Stepwise changes to a minibinder against a DUF1801 domain protein

The target is a DUF1801 domain-containing protein from a Chloroflexota bacterium.

Target sequence: MPSRAPDESIPPEAFLTGYPPPIKALGQRLRGVVKRAVPDSIERVRPGWRLIGYDLPGRRRVFFAWVWPELEHVHLGFPHGVLMDDPKAELKGKGITKKARWLTYQPGDRIDEPQALAHVEEAVRVALIPSSLR

Starting binder sequence: SNFDDEDEYALKEDYFAFLMYVSSNPNDEELKSLFKRLENVMDELEKATDPETIKRLIDEFFRIIREFRKLKRRR

Predicted complex (target, then binder):
């Protein structure tokens, strides 16, 4: 959209600077997880939603993940989380949201990067399902 | 959805604000019930193609958001 053109986008690092340093550091690490899992993802701060959004490239530009900082934790979230395989029941949101699911990280947590990568990969798989089936 | 991108972006601002609030209050059944209604309206908006239907759904969306703000003030 013209009003959301990239040349007016807030850099993700600048967006995260508005949060306490431990939250910024955690957000930066989660950004790295998403980019390692999906190097061609389109990363964009959505200031009105107060999150960093991730779209798959291509004509449809499917929104598949977010990094959502708060004052005391950061969420790695998935708009289509209800469709994601989650055999260890690690995703939060069941009983609260119809579709969205998320992982929550506190400062000082060791991020289980293989776990996070597996969920991001599953989110991509789900995002590739035609919208009529999702 | 068939409504313009500016409207969709603005609706999502309120949607994410409510999502954050309800997720922080997981034992509040009234908030969860109201959020479920918002989610249903969002699902219907995603499917709607008829302008009159879209208008009614947007009106309902904002009625739910107004109710959310009223509940929030009382808590």
């Amino acid at each position: 959209m013209p009003s959301r053109a990239p040349d007016e986008s807030i850099p993700p690092e600048a967006f995260l600077t508005g949060y306490p340093p431990p939250i910024k550091a955690l957000g930066q690490r989660l950004r790295g997880v998403v980019k390692r899992a999906v190097p061609d993802s389109i990363e964009r701060v959505r200031p009105g939603w107060r999150l960093i959004g991730y779209d798959l490239p291509g004509r449809r530009r499917v929104f598949f993940a977010w990094v959502w900082p708060e004052l005391e934790h950061v969420h790695l979230g998935f708009p289509h989380g209800v469709l994601m395989d989650d055999p260890k029941a690690e995703l939060k949101g069941k009983g609260i949201t119809k579709k969205a699911r998320w992982l929550t990280y506190q400062p000082g947590d060791r991020i289980d990067e293989p776990q996070a990568l597996a969920h991001v990969e599953e989110a991509v798989r789900v995002a590739l399902i035609p919208s009529s089936l999702r | 959805s068939n409504f313009d991108d500016e409207d969709e972006y603005a609706l999502k601002e309120d949607y994410f604000a409510f999502l954050m609030y309800v997720s922080s209050n997981p034992n509040d059944e009234e908030l969860k019930s109201l959020f479920k209604r918002l989610e249903n309206v969002m699902d219907e908006l995603e499917k709607a193609t008829d302008p009159e239907t879209i208008k009614r759904l947007i009106d309902e969306f904002f009625r739910i958001i107004r109710e959310f703000r009223k509940l929030k003030r009382r808590r």

All structures and binding outcomes here are predicted by a computer model rather than measured.

Step 1 makes Tyr9→Asp in the binder's first helix, and predicted affinity increases. The tyrosine lay against target Gly48 and Trp49, hydrogen bonding to both. Aspartate gives up Gly48 but keeps Trp49 and forms a salt bridge with target Arg46, a charge pairing that plausibly explains the gain. Binder Phe16 also reaches target Phe63. This variant becomes the working design.

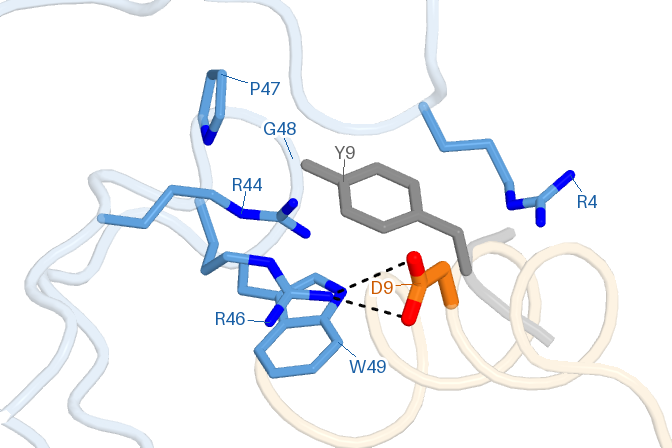
Tyr9→Asp near target Arg46, Gly48 and Trp49, with the old side chain gray, the new one orange and target residues blue. The close-ups each come from a single predicted structure, whose polar contacts are dashed; the text follows the consensus of the predictions, so the two can differ.

Step 2 combines Phe16→Met and Met20→Arg in the first helix with Asn40→Asp in the second, and is predicted to bind worse. Methionine loses the phenyl ring's contacts with target Phe63 and Trp66. Arg20 hydrogen bonds to the target's Trp49 backbone but sits near the like charge of Arg50, while Asp40 turns a hydrogen bond with target Lys98 into a salt bridge. Thinner aromatic packing may outweigh the polar gains. None of the changes is kept.

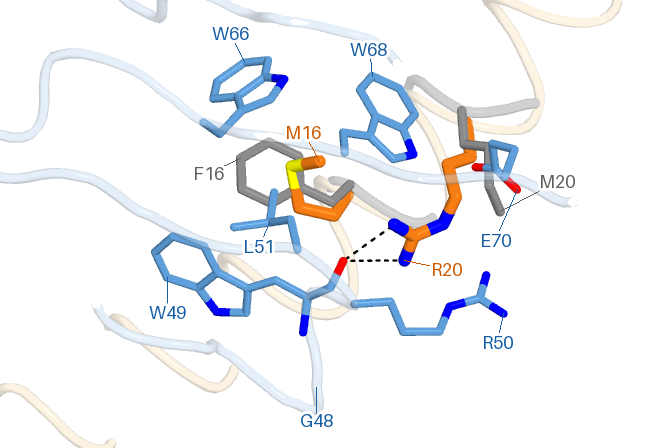
Phe16→Met and Met20→Arg beside target Trp49, Arg50, Trp66 and Trp68.

With Asp5→Tyr, Phe16→Met and Glu39→His in step 3, predicted affinity decreases sharply. Asp5 had no stable partner, but Phe16 lay among the target's aromatic residues, and Glu39, in the second helix, hydrogen bonded to the backbone of target Lys98. The model cannot place the variant reliably, so the cause is unresolved.

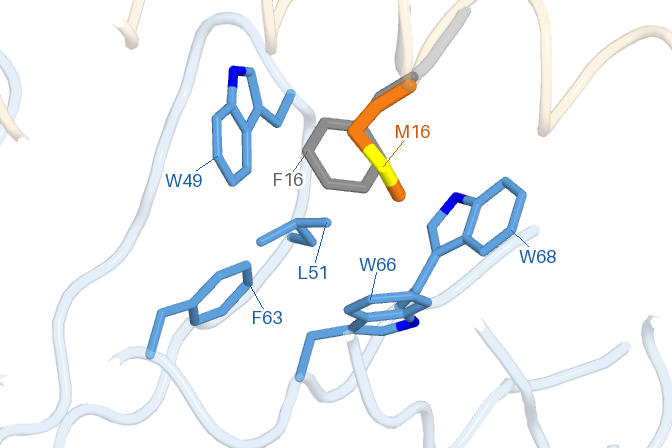
Phe16→Met among target Trp49, Leu51, Phe63, Trp66 and Trp68.

Step 4, Asp9→Glu with Phe16→Leu, is far inferior by the score and yields no dependable binding geometry. Both changes look conservative, but glutamate lengthens the side chain paired with target Arg46, and leucine replaces a flat ring with a smaller, branched group. Either could spoil the fit.

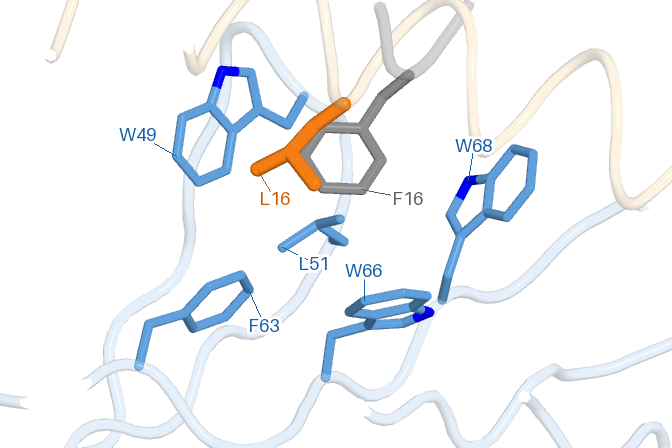
Phe16→Leu with target Trp49, Leu51, Phe63, Trp66 and Trp68.

Step 5 changes only Glu13→Tyr, in the first helix, and predicted affinity decreases greatly. Tyrosine touches target Gly48 and Trp49 as glutamate did, but binder Asp9 loses its contacts with Trp49, and Phe16 parts from target Trp68. The bulky ring seems to disturb its neighbors without adding a partner.

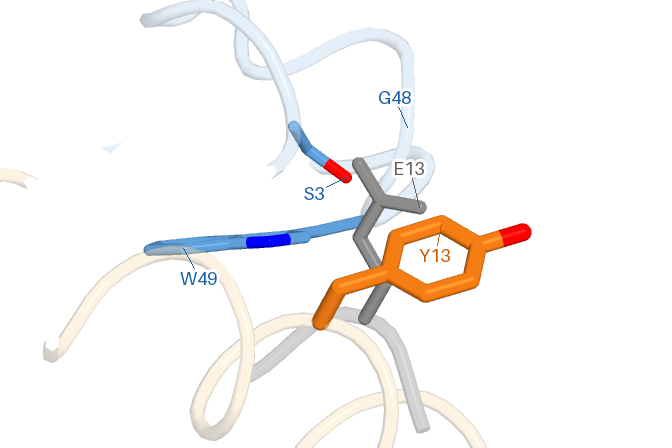
Glu13→Tyr next to target Gly48 and Trp49.

Step 6 pairs Met20→Ala with Phe35→Gln and is predicted to bind much worse. Met20 rested on target Trp68 and Glu70, and Phe35, in the second helix, on Thr97. The resulting complex is too uncertain to interpret, although removing hydrophobic surface from both helices is a reasonable explanation.

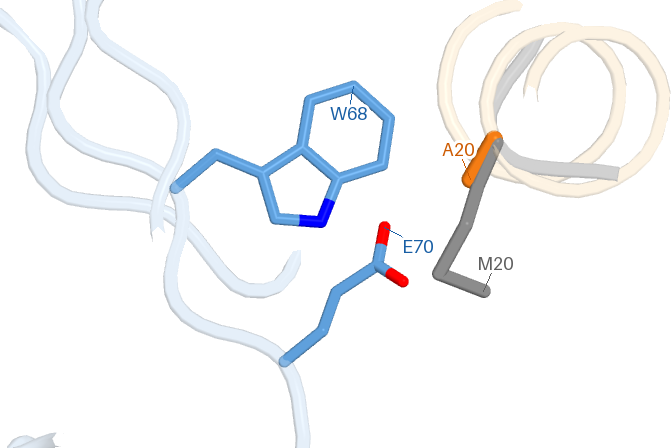
Met20→Ala, overlaid on the working design's pose, near target Trp68 and Glu70.

Glu13→His, Leu19→Met and Ser23→Ala, all in the first helix, make step 7 far inferior by the score. His13 hydrogen bonds to the target's Gly48 backbone but leaves Trp49. Met19 keeps target Trp66 and trades Trp68 and Trp102 for Thr97, while Ala23 still touches Trp102. Binder Asp9 again separates from Trp49. Reduced contact with the tryptophans may account for the loss.

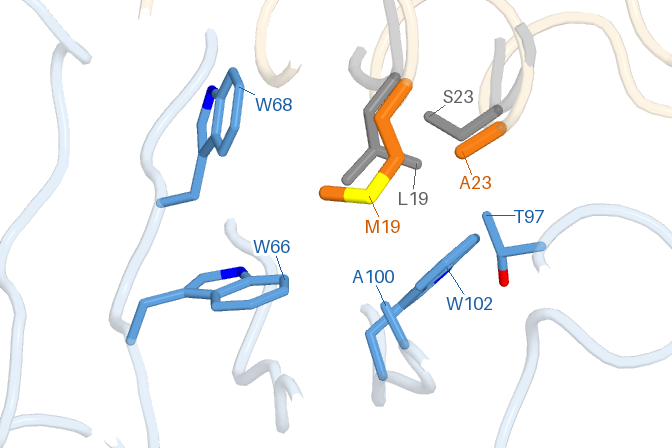
Leu19→Met and Ser23→Ala near target Trp66, Trp68, Thr97 and Trp102.

Step 8 tests Glu39→His alone, and predicted affinity decreases steeply, with no trustworthy pose. Glutamate lay along target Thr97 and Lys98, bonded to the loop's backbone. A mostly neutral ring is probably a poor substitute for a flexible carboxylate beside this lysine-bearing loop. This change alone could account for step 3.

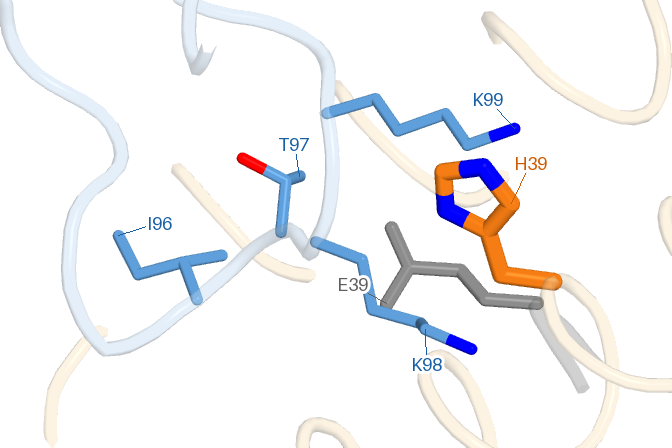
Glu39→His, overlaid on the working design's pose, beside target Thr97, Lys98 and Lys99.

Step 9 applies Asp5→Tyr and Met20→Arg, and the variant is predicted to bind better. Tyr5, early in the first helix, hydrogen bonds to target Arg44, where aspartate had no lasting contact. Arg20 retains methionine's contact with target Trp68, bonds to the Trp49 backbone and forms a salt bridge with Glu70. That bridge, absent in step 2, may offset the nearby charge of target Arg50. The two contributions cannot be separated, and both changes enter the working design.

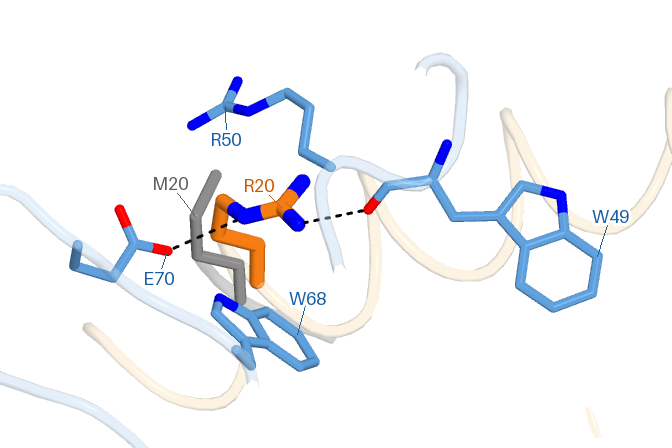
Met20→Arg among target Trp49, Arg50, Trp68 and Glu70.

In step 10, Lys47→Glu leaves predicted affinity essentially unchanged. Neither side chain at this second-helix position holds a persistent contact with the target, which fits the indifference to charge reversal. Lysine is retained.

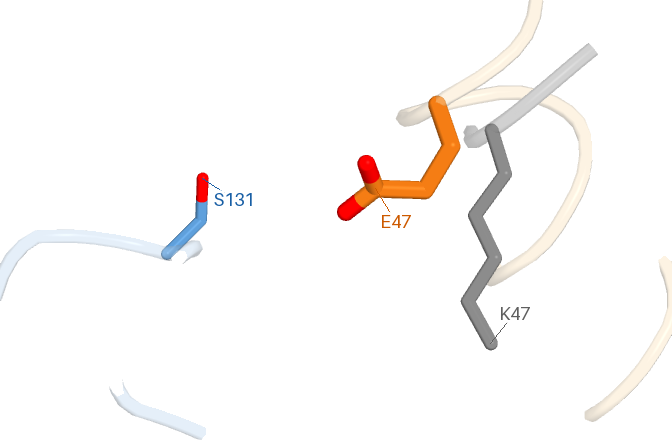
Lys47→Glu near target Ser131.

Step 11, Leu19→Phe with Lys32→Gln, is inferior by the score. Phe19 keeps target Trp68 and Trp102 and adds Trp66, Thr97 and Ala100, but binder Arg20 loses its bridge to Glu70 and Ser23 leaves Trp102. In the second helix, Gln32 only grazes the loop where lysine bonded to the backbone of target Gly95. The larger ring may gain its contacts at its neighbors' expense, or the lost hydrogen bond may be responsible.

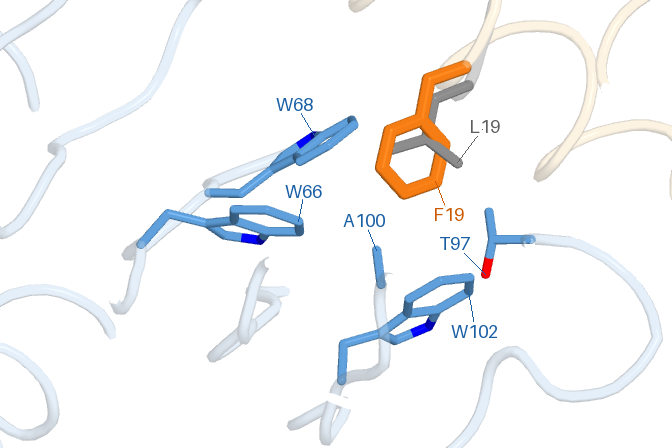
Leu19→Phe against target Trp66, Trp68, Thr97, Ala100 and Trp102.

Step 12 brings together Tyr5→Val, Glu39→Ala and Asp43→Phe, and predicted affinity decreases markedly. Val5 loses the hydrogen bond to target Arg44, and Ala39 no longer engages Thr97 or Lys98. Phe43, in the second helix, leans on target Lys98 and Lys99 but cannot replace aspartate's salt bridges to them. Together the results suggest that nonpolar groups serve these basic patches poorly.

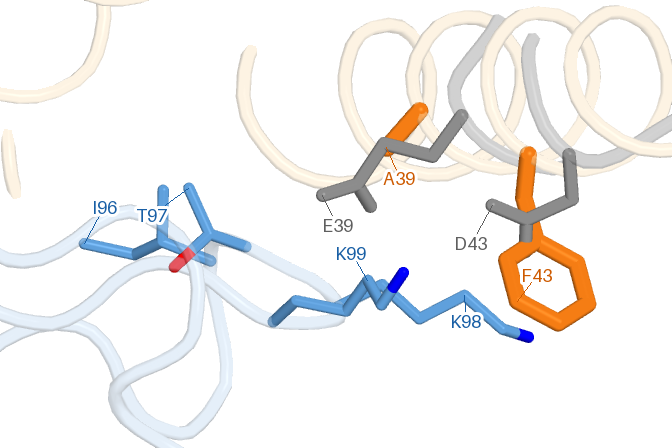
Glu39→Ala and Asp43→Phe along target Thr97, Lys98 and Lys99.

The step 13 variant, Leu19→Val with Arg20→Tyr, is predicted to bind far worse, and its placement is uncertain. Valine is shorter than the leucine that reached target Trp68 and Trp102, and it favors helices less. Tyrosine cannot reproduce arginine's salt bridge to target Glu70. Either could contribute.

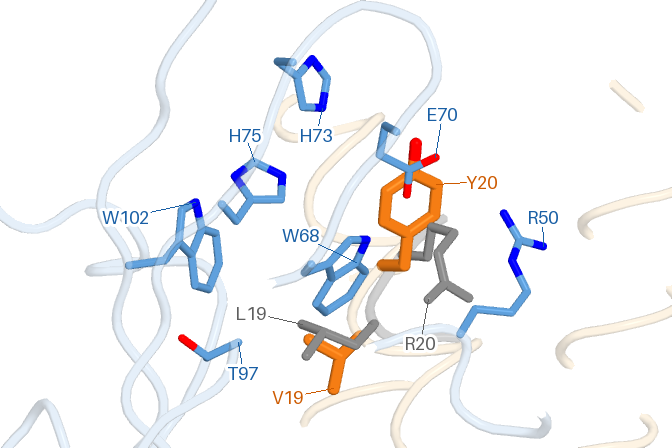
Leu19→Val and Arg20→Tyr, overlaid on the working design's pose, near target Trp68, Glu70 and Trp102.

Predicted affinity decreases with Phe16→Tyr and Asn40→Leu in step 14. Tyr16 keeps target Trp49, Leu51 and Trp68 but loses Phe63 and Trp66, suggesting that the hydroxyl fits this hydrophobic site awkwardly. Leu40 only brushes target Lys98, to which asparagine hydrogen bonded. The working design stays as it was.

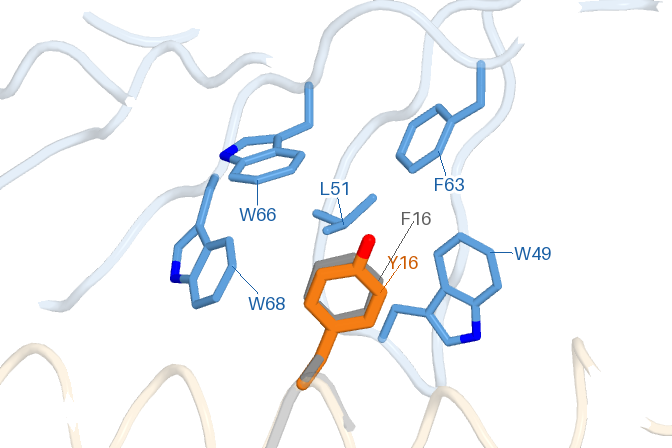
Phe16→Tyr among target Trp49, Leu51, Phe63, Trp66 and Trp68.

Step 15 introduces Phe3→Ile, Lys12→Tyr and Asn40→Asp, and the result is superior by the score. Position 3, in the binder's opening loop, has no stable target contact before or after. Tyr12, in the first helix, keeps lysine's contact with target Trp49 and adds Phe63. Asp40 forms a salt bridge with target Lys98, which binder Asp43 relinquishes, and binder Lys36 settles against Thr97 and Lys98. Broader aromatic packing and the new charge pairing are plausible causes, though neither is isolated. All three changes join the working design.

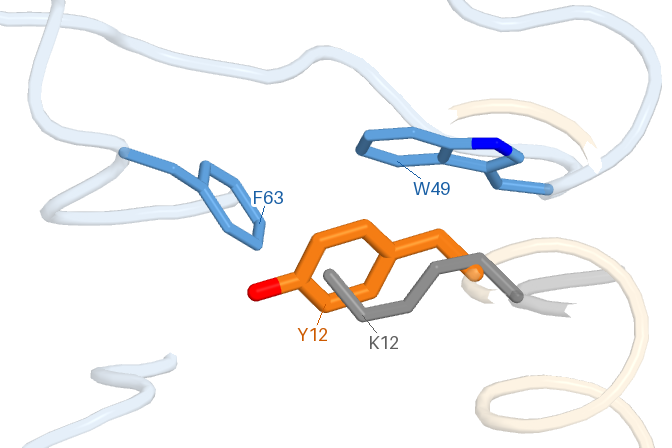
Lys12→Tyr beside target Trp49 and Phe63.

Step 16, Glu13→Tyr with Phe16→Met, is predicted to bind much worse. Tyr13 touches target Gly48 but no longer Trp49, and Met16 loses Phe63. Binder Asp9 also loses a hydrogen bond and its packing with Trp49. This echoes step 5, so the tyrosine may be sufficient to explain the decline.

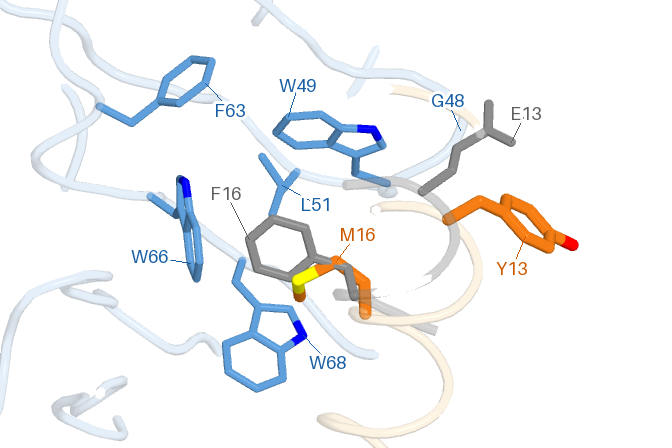
Glu13→Tyr and Phe16→Met near target Gly48, Trp49, Phe63 and Trp68.

In step 17, Leu19→Asn, Lys32→Val and Glu39→Tyr give a large decrease in predicted affinity and no credible pose. Asparagine puts a polar group where leucine met target Trp66, Trp68 and Trp102. Valine cannot make lysine's hydrogen bond to target Gly95, and tyrosine replaces a glutamate that in the working design bonds to the backbone of Lys98, Lys99 and Ala100. Any of these could be costly.

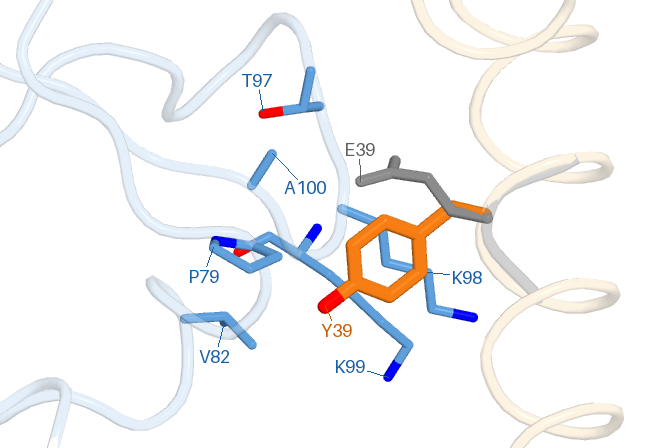
Glu39→Tyr, overlaid on the working design's pose, by target Thr97, Lys98, Lys99 and Ala100.

Step 18 makes Glu39→His on the updated working design, and the variant is far inferior by the score. Histidine still touches target Thr97 and Lys98 but makes none of glutamate's backbone hydrogen bonds. The binder shifts, with Tyr12 and Phe16 leaving target Phe63 and Leu19 leaving Trp66. Glu39 therefore appears to help position both helices.

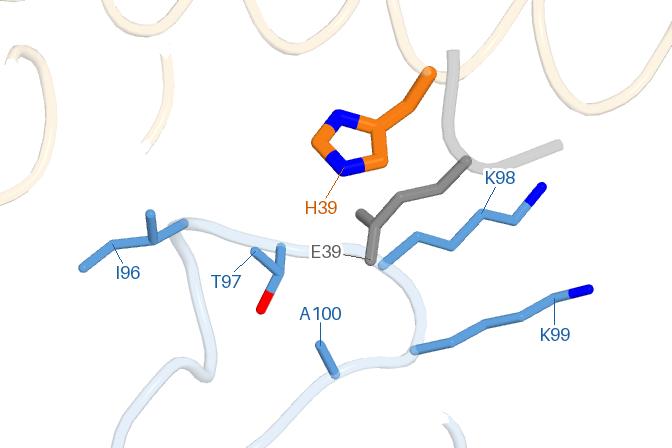
Glu39→His against target Thr97, Lys98, Lys99 and Ala100.

The best design overall comes from step 15 and carries Phe3→Ile, Asp5→Tyr, Tyr9→Asp, Lys12→Tyr, Met20→Arg and Asn40→Asp. It is predicted to bind far better than the starting design, with a confidently modelled interface.

Final binder sequence: SNIDYEDEDALYEDYFAFLRYVSSNPNDEELKSLFKRLEDVMDELEKATDPETIKRLIDEFFRIIREFRKLKRRR

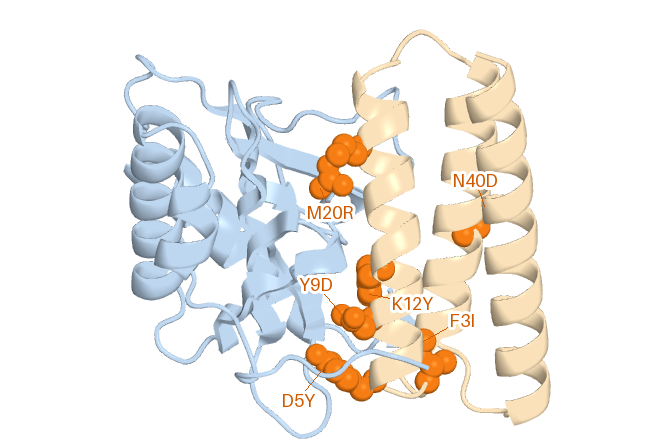
The whole final complex, with the target pale blue, the binder pale orange and side chains that differ from the start as orange spheres.

The predictions favor a binder that covers two neighboring surfaces. Against the target's aromatic patch of Trp49, Phe63, Trp66, Trp68 and Trp102, the first helix does best with Phe16 and Leu19 at the center and Tyr12 alongside. Polar partners line the rim: binder Asp9 for target Arg46, Tyr5 for Arg44 and Arg46, and Arg20 for Glu70. Against the target loop from Gly95 to Ala100, the favored second helix offers Glu39 to the backbone, Asp40 and Asp43 to Lys98 and Lys99, Lys32 to Gly95 and Phe35 to Thr97.

Single changes support aspartate over tyrosine at binder position 9 and argue most clearly against tyrosine at 13 and histidine at 39, whereas position 47 tolerates either charge. Combined changes suggest, less directly, avoiding replacements for Phe16 or Leu19 and nonpolar groups in place of the acids facing the target's lysines. Added bulk is disfavored where it costs neighboring residues their contacts.